# Binder changes at the surface of a DUF4440 domain-containing protein

The target is a DUF4440 domain-containing protein from Actinomycetes. Its site consists of one face of a helix together with neighbouring loops and strands, and combines a hydrophobic patch with several acidic side chains.

Target sequence: MTPTADRQCIQNRRIANTSRTLSSRRRRRTNRLEQDMTSHTTTTADAVAVVNAYGKALAAEDRAAIVALYAEDAEIIPENLPSLRSSAAIEAFYIATFNEINMQVTLQVKSAEVHDKFAVVRSEQPVMVTAKADGARIPSYFRELFVLRNTSAGWRICNYMFSQSPGQAETPA

The starting design is a three-helix minibinder of 65 residues: MSREERIRKALKEYAKELKELKKKGMSNEKIMKLANKIVRKGADDDEEELYIAALVALDVMLRRN

A model of the two together, with the target as the first chain:
Amino acid sequence: MTPTADRQCIQNRRIANTSRTLSSRRRRRTNRLEQDMTSHTTTTADAVAVVNAYGKALAAEDRAAIVALYAEDAEIIPENLPSLRSSAAIEAFYIATFNEINMQVTLQVKSAEVHDKFAVVRSEQPVMVTAKADGARIPSYFRELFVLRNTSAGWRICNYMFSQSPGQAETPA
Amino acid sequence: MSREERIRKALKEYAKELKELKKKGMSNEKIMKLANKIVRKGADDDEEELYIAALVALDVMLRRN
């Protein structure tokens, strides 16, 4: 091994160090692009987390937690009832629902897609509905469609629609 | 007297009639449309909570046999 070859490696590293000034501007742009890609990858998980939080609040009958997950201009489209748009009407819907029934449910997300600042999340699962008036247990199957918007405060539900599929309800054995 | 008592009384009166229509083969969707029309005639905009509560209670009752 000759010392001259080692010096050539050192000189090449000095030239690379001189180009670091230009590379630092390129690194800033590269870092910004990588941050954008990383943010895009994590946004689906964040949108699904809001749907999971909705399901937990629904099972816990936590009206305040549910209302907090809705956007201010949100819409709920209940099966067989008129569509409801105001925050007051949405809150009244959950007050009324929890006065009438309990739901044993764990939402099962089937698909989630993010397109810019909107997400579409689908869930469907069995739900045991218990009527509070007399304790009657009603095996049910619910299908949900969530449209969410990514706001400065995080993902919020903009439109929520659900329907029952009675033919898919489990019968107690 | 109380709002809750008024709602329960109204629901009892309407539920009896609407159950008879269901027995005659009227679909739940048509029954809820009729119930919405009846309840809305008696409610102002500031009674929206009572209106929603009446409709939710009726929907729960109609989904049961």

All structures and binding effects described here are predicted by computation, and none has been measured in the laboratory.

At the start, binder helix 3 supplies the main contacts. Its I52 sits among target L84, A89, A92 and F93, L55 rests on target L81 and P82, V56 covers target F93, A96 and T97, and V60 meets target I101. Binder E49 and A57 lie against target A92 and E100, respectively. Near the C terminus, binder R63 and R64 form salt bridges with target E79 and D134, respectively.

Each mutant is made from the best design so far and compared with it. Changes always refer to the binder.

## Helices 2 and 3 around the central contact

The mutant M32F/Y51N/A53V/A57R is predicted to weaken binding. Beforehand, binder M32 in helix 2 grazes target N80 and L81, while in helix 3 A53 grazes target A96, A57 rests on target E100 and Y51 has no stable partner. Three of the new side chains are larger and may crowd the interface, but the mutant cannot be placed reliably on the target, so the cause remains open.

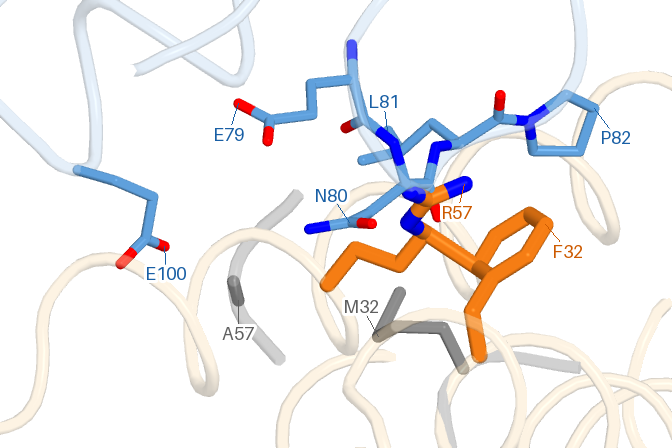
A57R and M32F are overlaid on the earlier design's pose, with old side chains in gray, new ones in orange, and target E79, N80, L81, P82 and E100 in blue. Only one of the repeated predictions is pictured each time, with dashes for its possible hydrogen bonds; the text counts only contacts that most of the models share.

Y51M, in helix 3, scores below the starting design. The tyrosine makes no lasting contact with the target, and the methionine mutant has no dependable bound arrangement. The contacts do not explain the result.

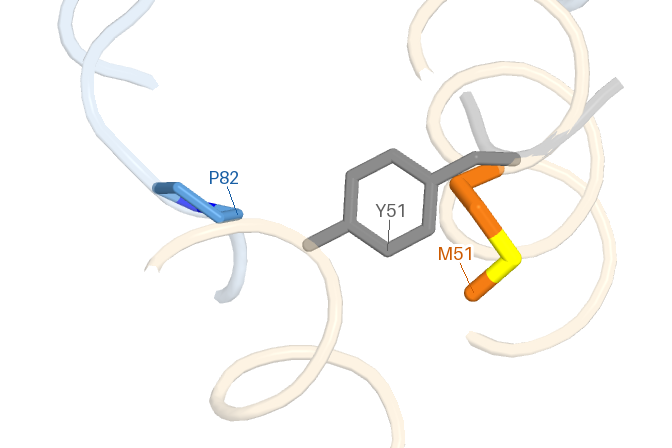
Y51M is shown beside target P82.

With E48K, predicted binding is weaker. Binder E48, early in helix 3, does not steadily engage the target, and the mutant's placement is uncertain. Reversing the charge might disturb the binder itself, since acidic residues generally suit the start of a helix better than basic ones.

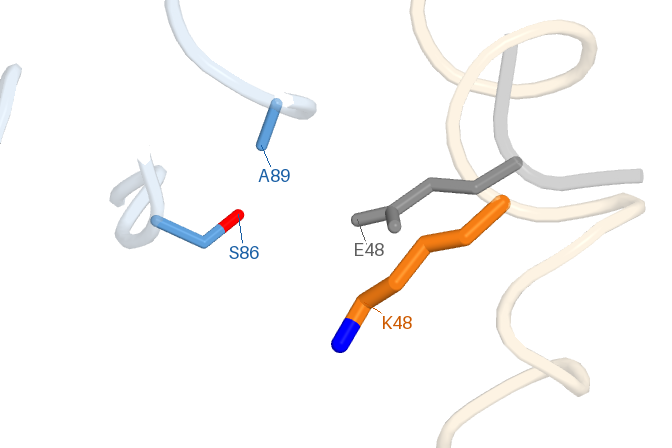
E48K is shown with target S86 and A89.

N36F/A54I also scores below the starting design, which remains the best design so far. Binder N36 in helix 2 only brushes target P82, and A54 in helix 3 has no regular target contact. Both changes add hydrophobic bulk, but no reliable complex emerges and their effects cannot be separated.

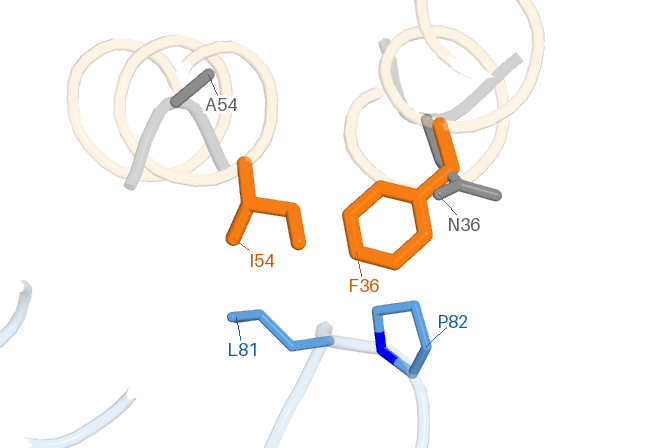
N36F and A54I are overlaid on the earlier design's pose near target L81 and P82.

## Helix 1 and the binding face of helix 3

R8K/L11G/N28D/D59N is predicted to strengthen binding, and all four changes are carried forward. In helix 1, neither R8 nor L11 has a steady target contact. The new K8 lies against target I95 and N99 and makes a backbone hydrogen bond to the latter, while G11 just reaches target E100. Binder I7 gains contact with target A96, although A57 eases away from target E100.

Position 28 in helix 2 stays out of contact, and position 59 in helix 3 remains at the edge of target E79 and N80, now also brushing L81. Removing the leucine may let helix 1 approach the target, and D59N removes a negative charge near a glutamate, but no single change can be credited.

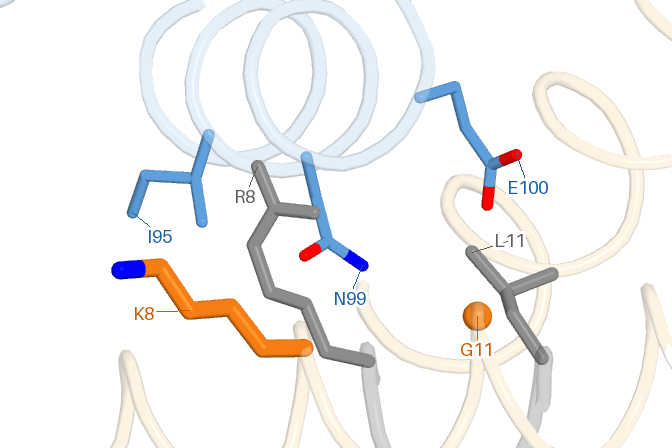
R8K and L11G are shown with target I95, N99 and E100, with the old binder overlaid on the new pose.

V56H scores below this new best design. The valine, in the middle of helix 3, contacts target F93, A96, T97 and E100. Histidine adds hydrogen bonds to target E100 and the A96 backbone but gives up F93 and T97. Elsewhere, binder V39 gains target P82, while the K8 hydrogen bond, the salt bridge from binder R63 and the contact of R64 with target A131 disappear. A compact hydrophobic side chain appears to suit this patch better than a polar ring.

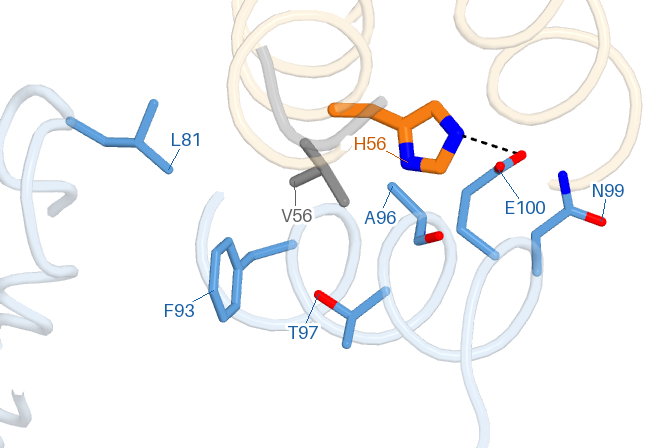
V56H is shown among target L81, F93, A96, T97, N99 and E100.

Predicted binding is far weaker for K12E/A57I/N59D/R63A. Before the changes, binder R63 pairs with target E79 and lies along target Q164, while K12, A57 and N59 make only glancing contacts. The mutant has no trustworthy placement. Losing the arginine and adding two carboxylates plausibly suits this acidic surface poorly, though the share of each change is unknown.

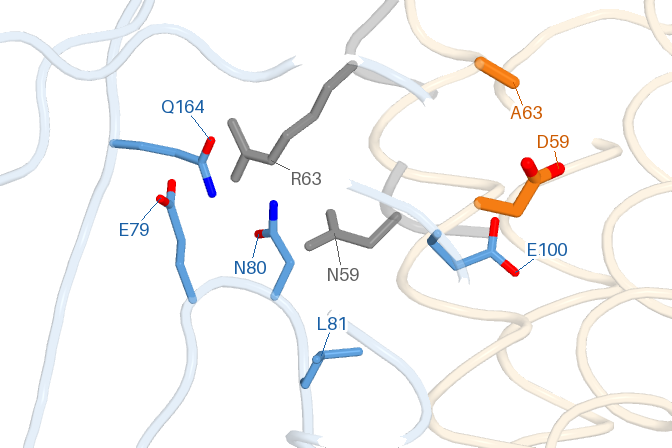
R63A and N59D are overlaid on the earlier design's pose with target E79, N80, L81, E100 and Q164.

G11A is predicted to weaken binding. The glycine in helix 1 lightly touches target E100, whereas alanine makes no steady contact. Binder N59 settles against target L81, but K8 loses its backbone hydrogen bond to target N99. Even a methyl group here may alter how helix 1 sits.

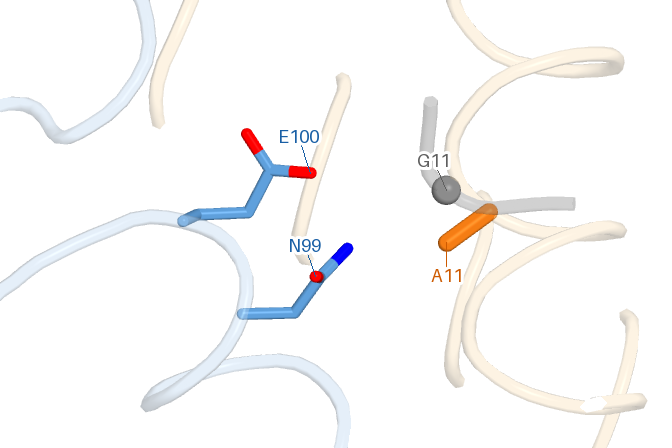
G11A is shown with target N99 and E100.

At the same position, G11K scores far below the best design so far. The lysine reaches target E100 and forms a salt bridge, but the rest of helix 1 loosens. Binder R3 loses its hydrogen bond to the target A88 backbone, I7 leaves target A96, and K8 loses its bond to target N99. Together with G11A, this suggests that close seating of the helix matters more than an added charge pair.

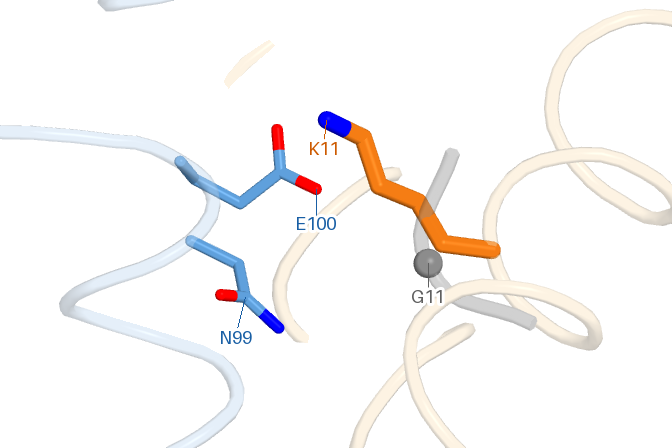
G11K is shown with target N99 and E100.

R3H/I7G/A53F/N59L is predicted to weaken binding greatly. It replaces binder R3, which bonds to the target A88 backbone and pairs with target E91, and I7, which covers target A92, I95 and A96. In helix 3 it puts a large ring near target A96 and a nonpolar group near target E79 and N80. Any of these could be costly, and the model yields no credible complex to distinguish them.

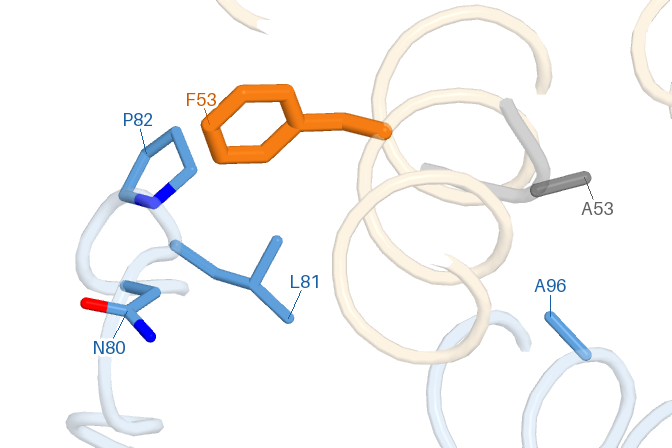
A53F is overlaid on the earlier design's pose with target N80, L81, P82 and A96.

For R3Y/K8S/A15F/R63L, predicted binding is weaker. Binder Y3 keeps the hydrogen bond to target A88 and meets target I95, but lacks the salt bridge to E91. S8 only skims target N99 and E100, and F15, like the alanine, finds no stable partner. Binder L63 keeps target Q164 and trades the E79 salt bridge for hydrophobic contact with target V129 and I138.

Binder M32 and V39 gain contacts with target N80 and P82, while L55 loses target P82 and R64 loses target A131. The new packing apparently fails to make up for what is lost.

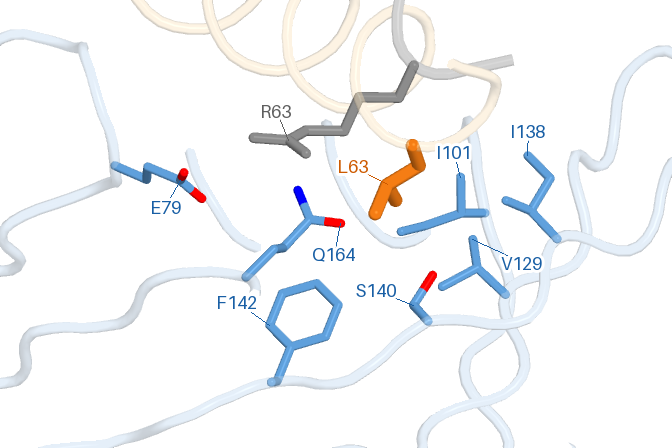
Binder R63L is shown with target E79, I101, V129, I138, S140, F142 and Q164.

## The hydrophobic row of helix 3

V60A scores below the best design so far. Valine touches target E100 and I101, whereas alanine reaches only E100. Binder R64 also loses target I138, although N59 gains target L81. The branched side chain seems to be needed to span the distance to the target's I101.

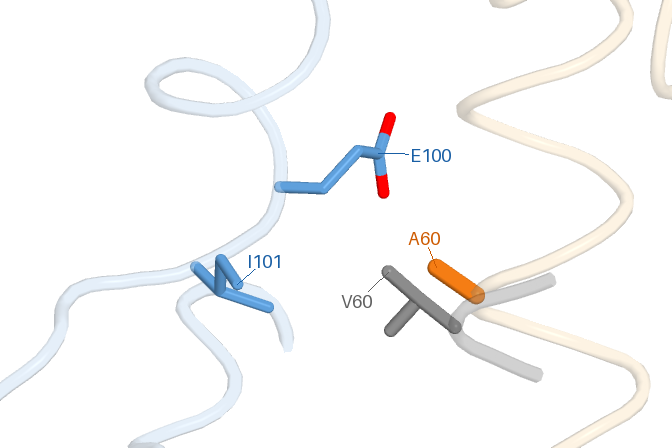
V60A is shown with target E100 and I101.

The pair I52M/V60Y is predicted to weaken binding. Binder M52 keeps target L84 and F93 but shifts from A89 and A92 toward P82. Y60 keeps target I101 and exchanges E100 for T97. Binder A57 and N59 gain contacts with target E100 and L81, but the K8 hydrogen bond is lost. The longer side chains may fit the target helix less snugly than the branched originals, though neither change is tested alone.

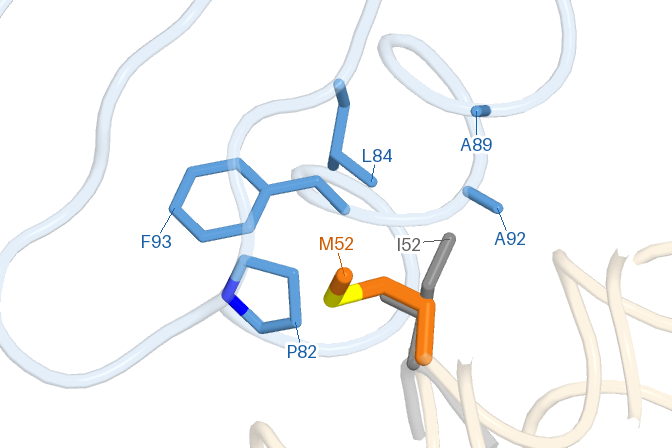
I52M is shown with target P82, L84, A89, A92 and F93.

## Helix 1 and the rim around helix 3

A15S/E49D scores above the best design so far, and both changes are kept. In helix 1, A15 has no steady target contact, whereas serine forms a hydrogen bond to target E100. Position 49 in helix 3 grazes target A92 with either acid. Binder N59 gains target L81, while binder R63 loses its salt bridge and R64 its contact with target A131. A small hydroxyl group engaging the glutamate is a plausible source of the gain, but it is not isolated from E49D.

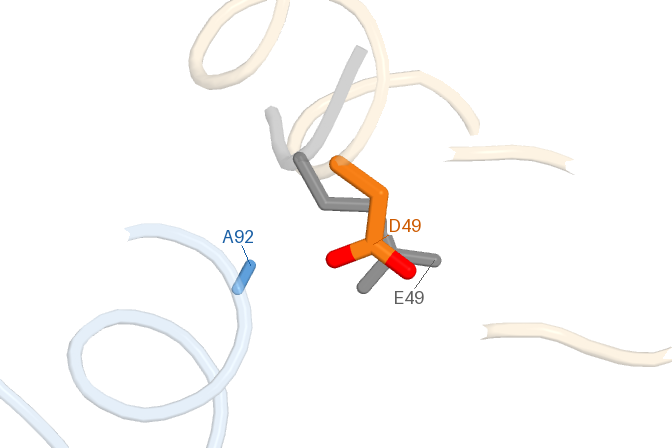
E49D is shown beside target A92.

Predicted binding is weaker with E4K/K19S, both in helix 1. Binder E4 forms a salt bridge with the target's own R63 and touches target I95. Lysine keeps the I95 contact but places a positive charge near that arginine. S19 loses the lysine's faint contact with target D134, and the K8 hydrogen bond also disappears. Charge repulsion is a likely contributor, although K19S may share the cost.

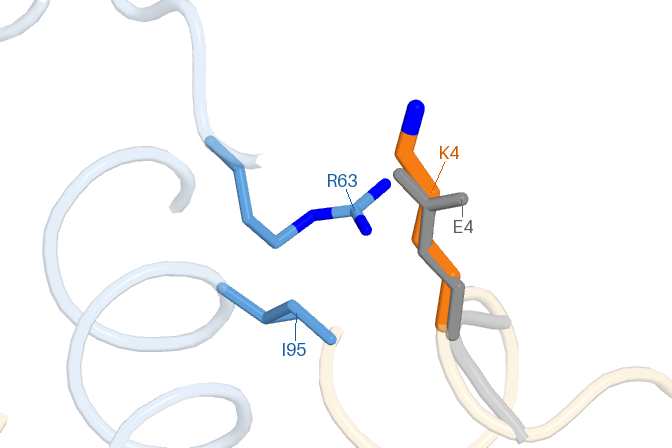
E4K is shown with target R63 and I95.

Y51M, made on the current background, is predicted to strengthen binding and is carried forward. Tyrosine brushes target P82, and methionine instead brushes target L84. Elsewhere, binder R3, K8 and R64 gain packing against target A88, I95 and A131, respectively, while V56 loses target T97. The flexible side chain may allow a small adjustment of the whole binder. The same change scores below the starting design when made there, so its effect depends on the surrounding sequence.

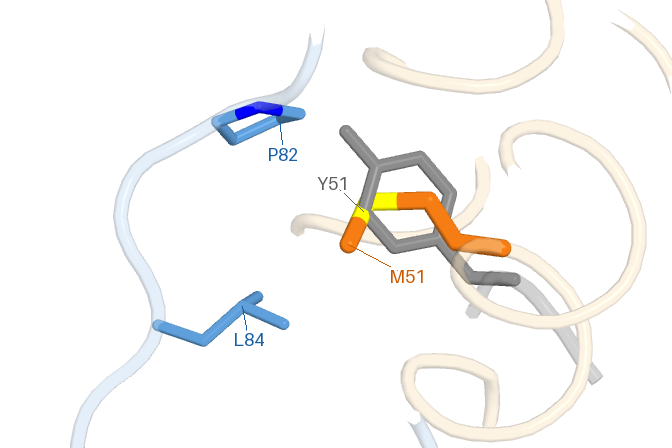
Y51M is shown with target P82 and L84.

I7W scores far below the best design so far. The isoleucine in helix 1 fits against target A92, I95 and A96, and with tryptophan no convincing bound arrangement is found. The indole ring is probably too large for the space between these closely apposed helices.

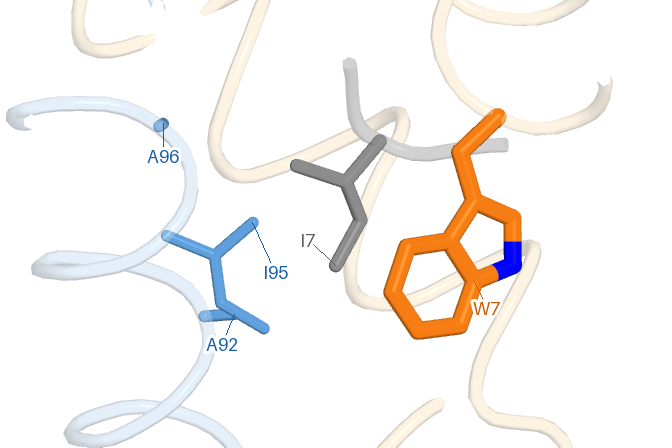
I7W is shown with target A92, I95 and A96.

With E47D, predicted binding is stronger, and the change is retained. This position lies in the loop before helix 3, and neither acid has a steady target contact. Farther along, binder N59 gains a hydrogen bond to the backbone of target E79. Aspartate often stabilizes the start of a helix, so an indirect effect is possible, but local contacts offer no explanation.

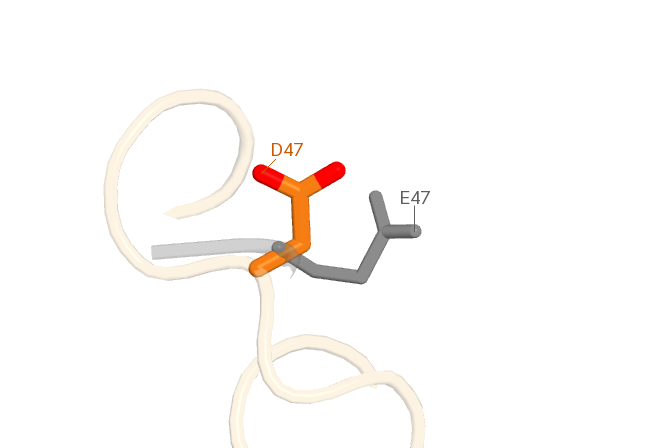
E47D is shown with no target residue close enough to be drawn.

A54I on its own is predicted to weaken binding. Neither side chain at this helix 3 position engages the target consistently, so the contacts do not account for the outcome. The added bulk may disturb packing within the binder.

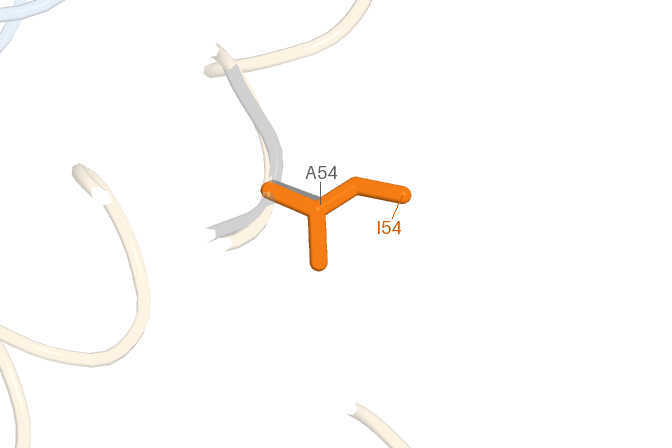
A54I is shown without target residues, as none lies near enough.

## The complete interface

The best design overall carries R8K/L11G/A15S/N28D/E47D/E49D/Y51M/D59N. It scores far above the starting design, and its interface is predicted with confidence.

Final sequence: MSREERIKKAGKEYSKELKELKKKGMSDEKIMKLANKIVRKGADDDDEDLMIAALVALNVMLRRN

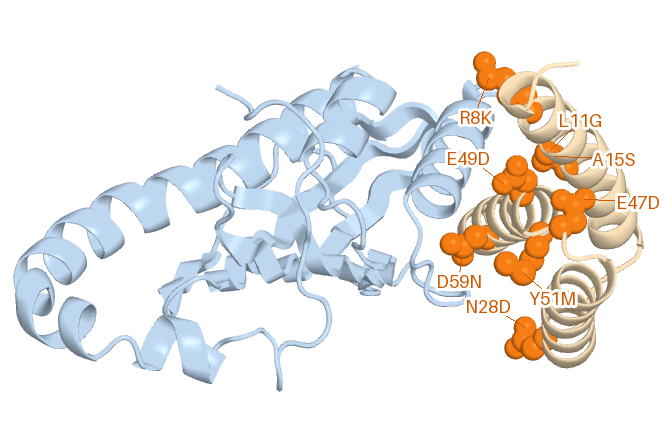
The whole final complex is shown with the target in pale blue, the binder in pale orange, and side chains that differ from the start as orange spheres.

The predictions favor a centre of medium-sized aliphatic side chains. Binder I52, L55, V56 and V60 cover the target from L81 and P82 across F93 to I101, and binder I7 lies on target A92, I95 and A96. In the final complex, binder V39 and M51 also rest on target P82. Glycine is preferred at binder position 11, apparently because it lets K8 keep its backbone hydrogen bond to target N99.

Around this centre, the favored design has complementary charges and small hydrogen-bonding groups. Binder R3 pairs with target E91, E4 with target R63, and R64 with target D134, and the bridge from binder R63 to target E79 is present again. Binder S15 bonds to target E100, and N59 to target N80 and the E79 backbone. Support for these polar positions comes from the modelled contacts and from combined changes, so their individual weights are uncertain.

The predictions disfavor a bulky ring at binder position 7, alanine or lysine at 11, histidine at 56, a shortened side chain at 60, lysine at 48 and isoleucine at 54. Mutants that replace the charged partners at the rim also fare poorly. Overall, they favor compact hydrophobic side chains in the middle and matched polar groups at the edge, with no added contact that comes at the expense of seating helices 1 and 3 together on the target.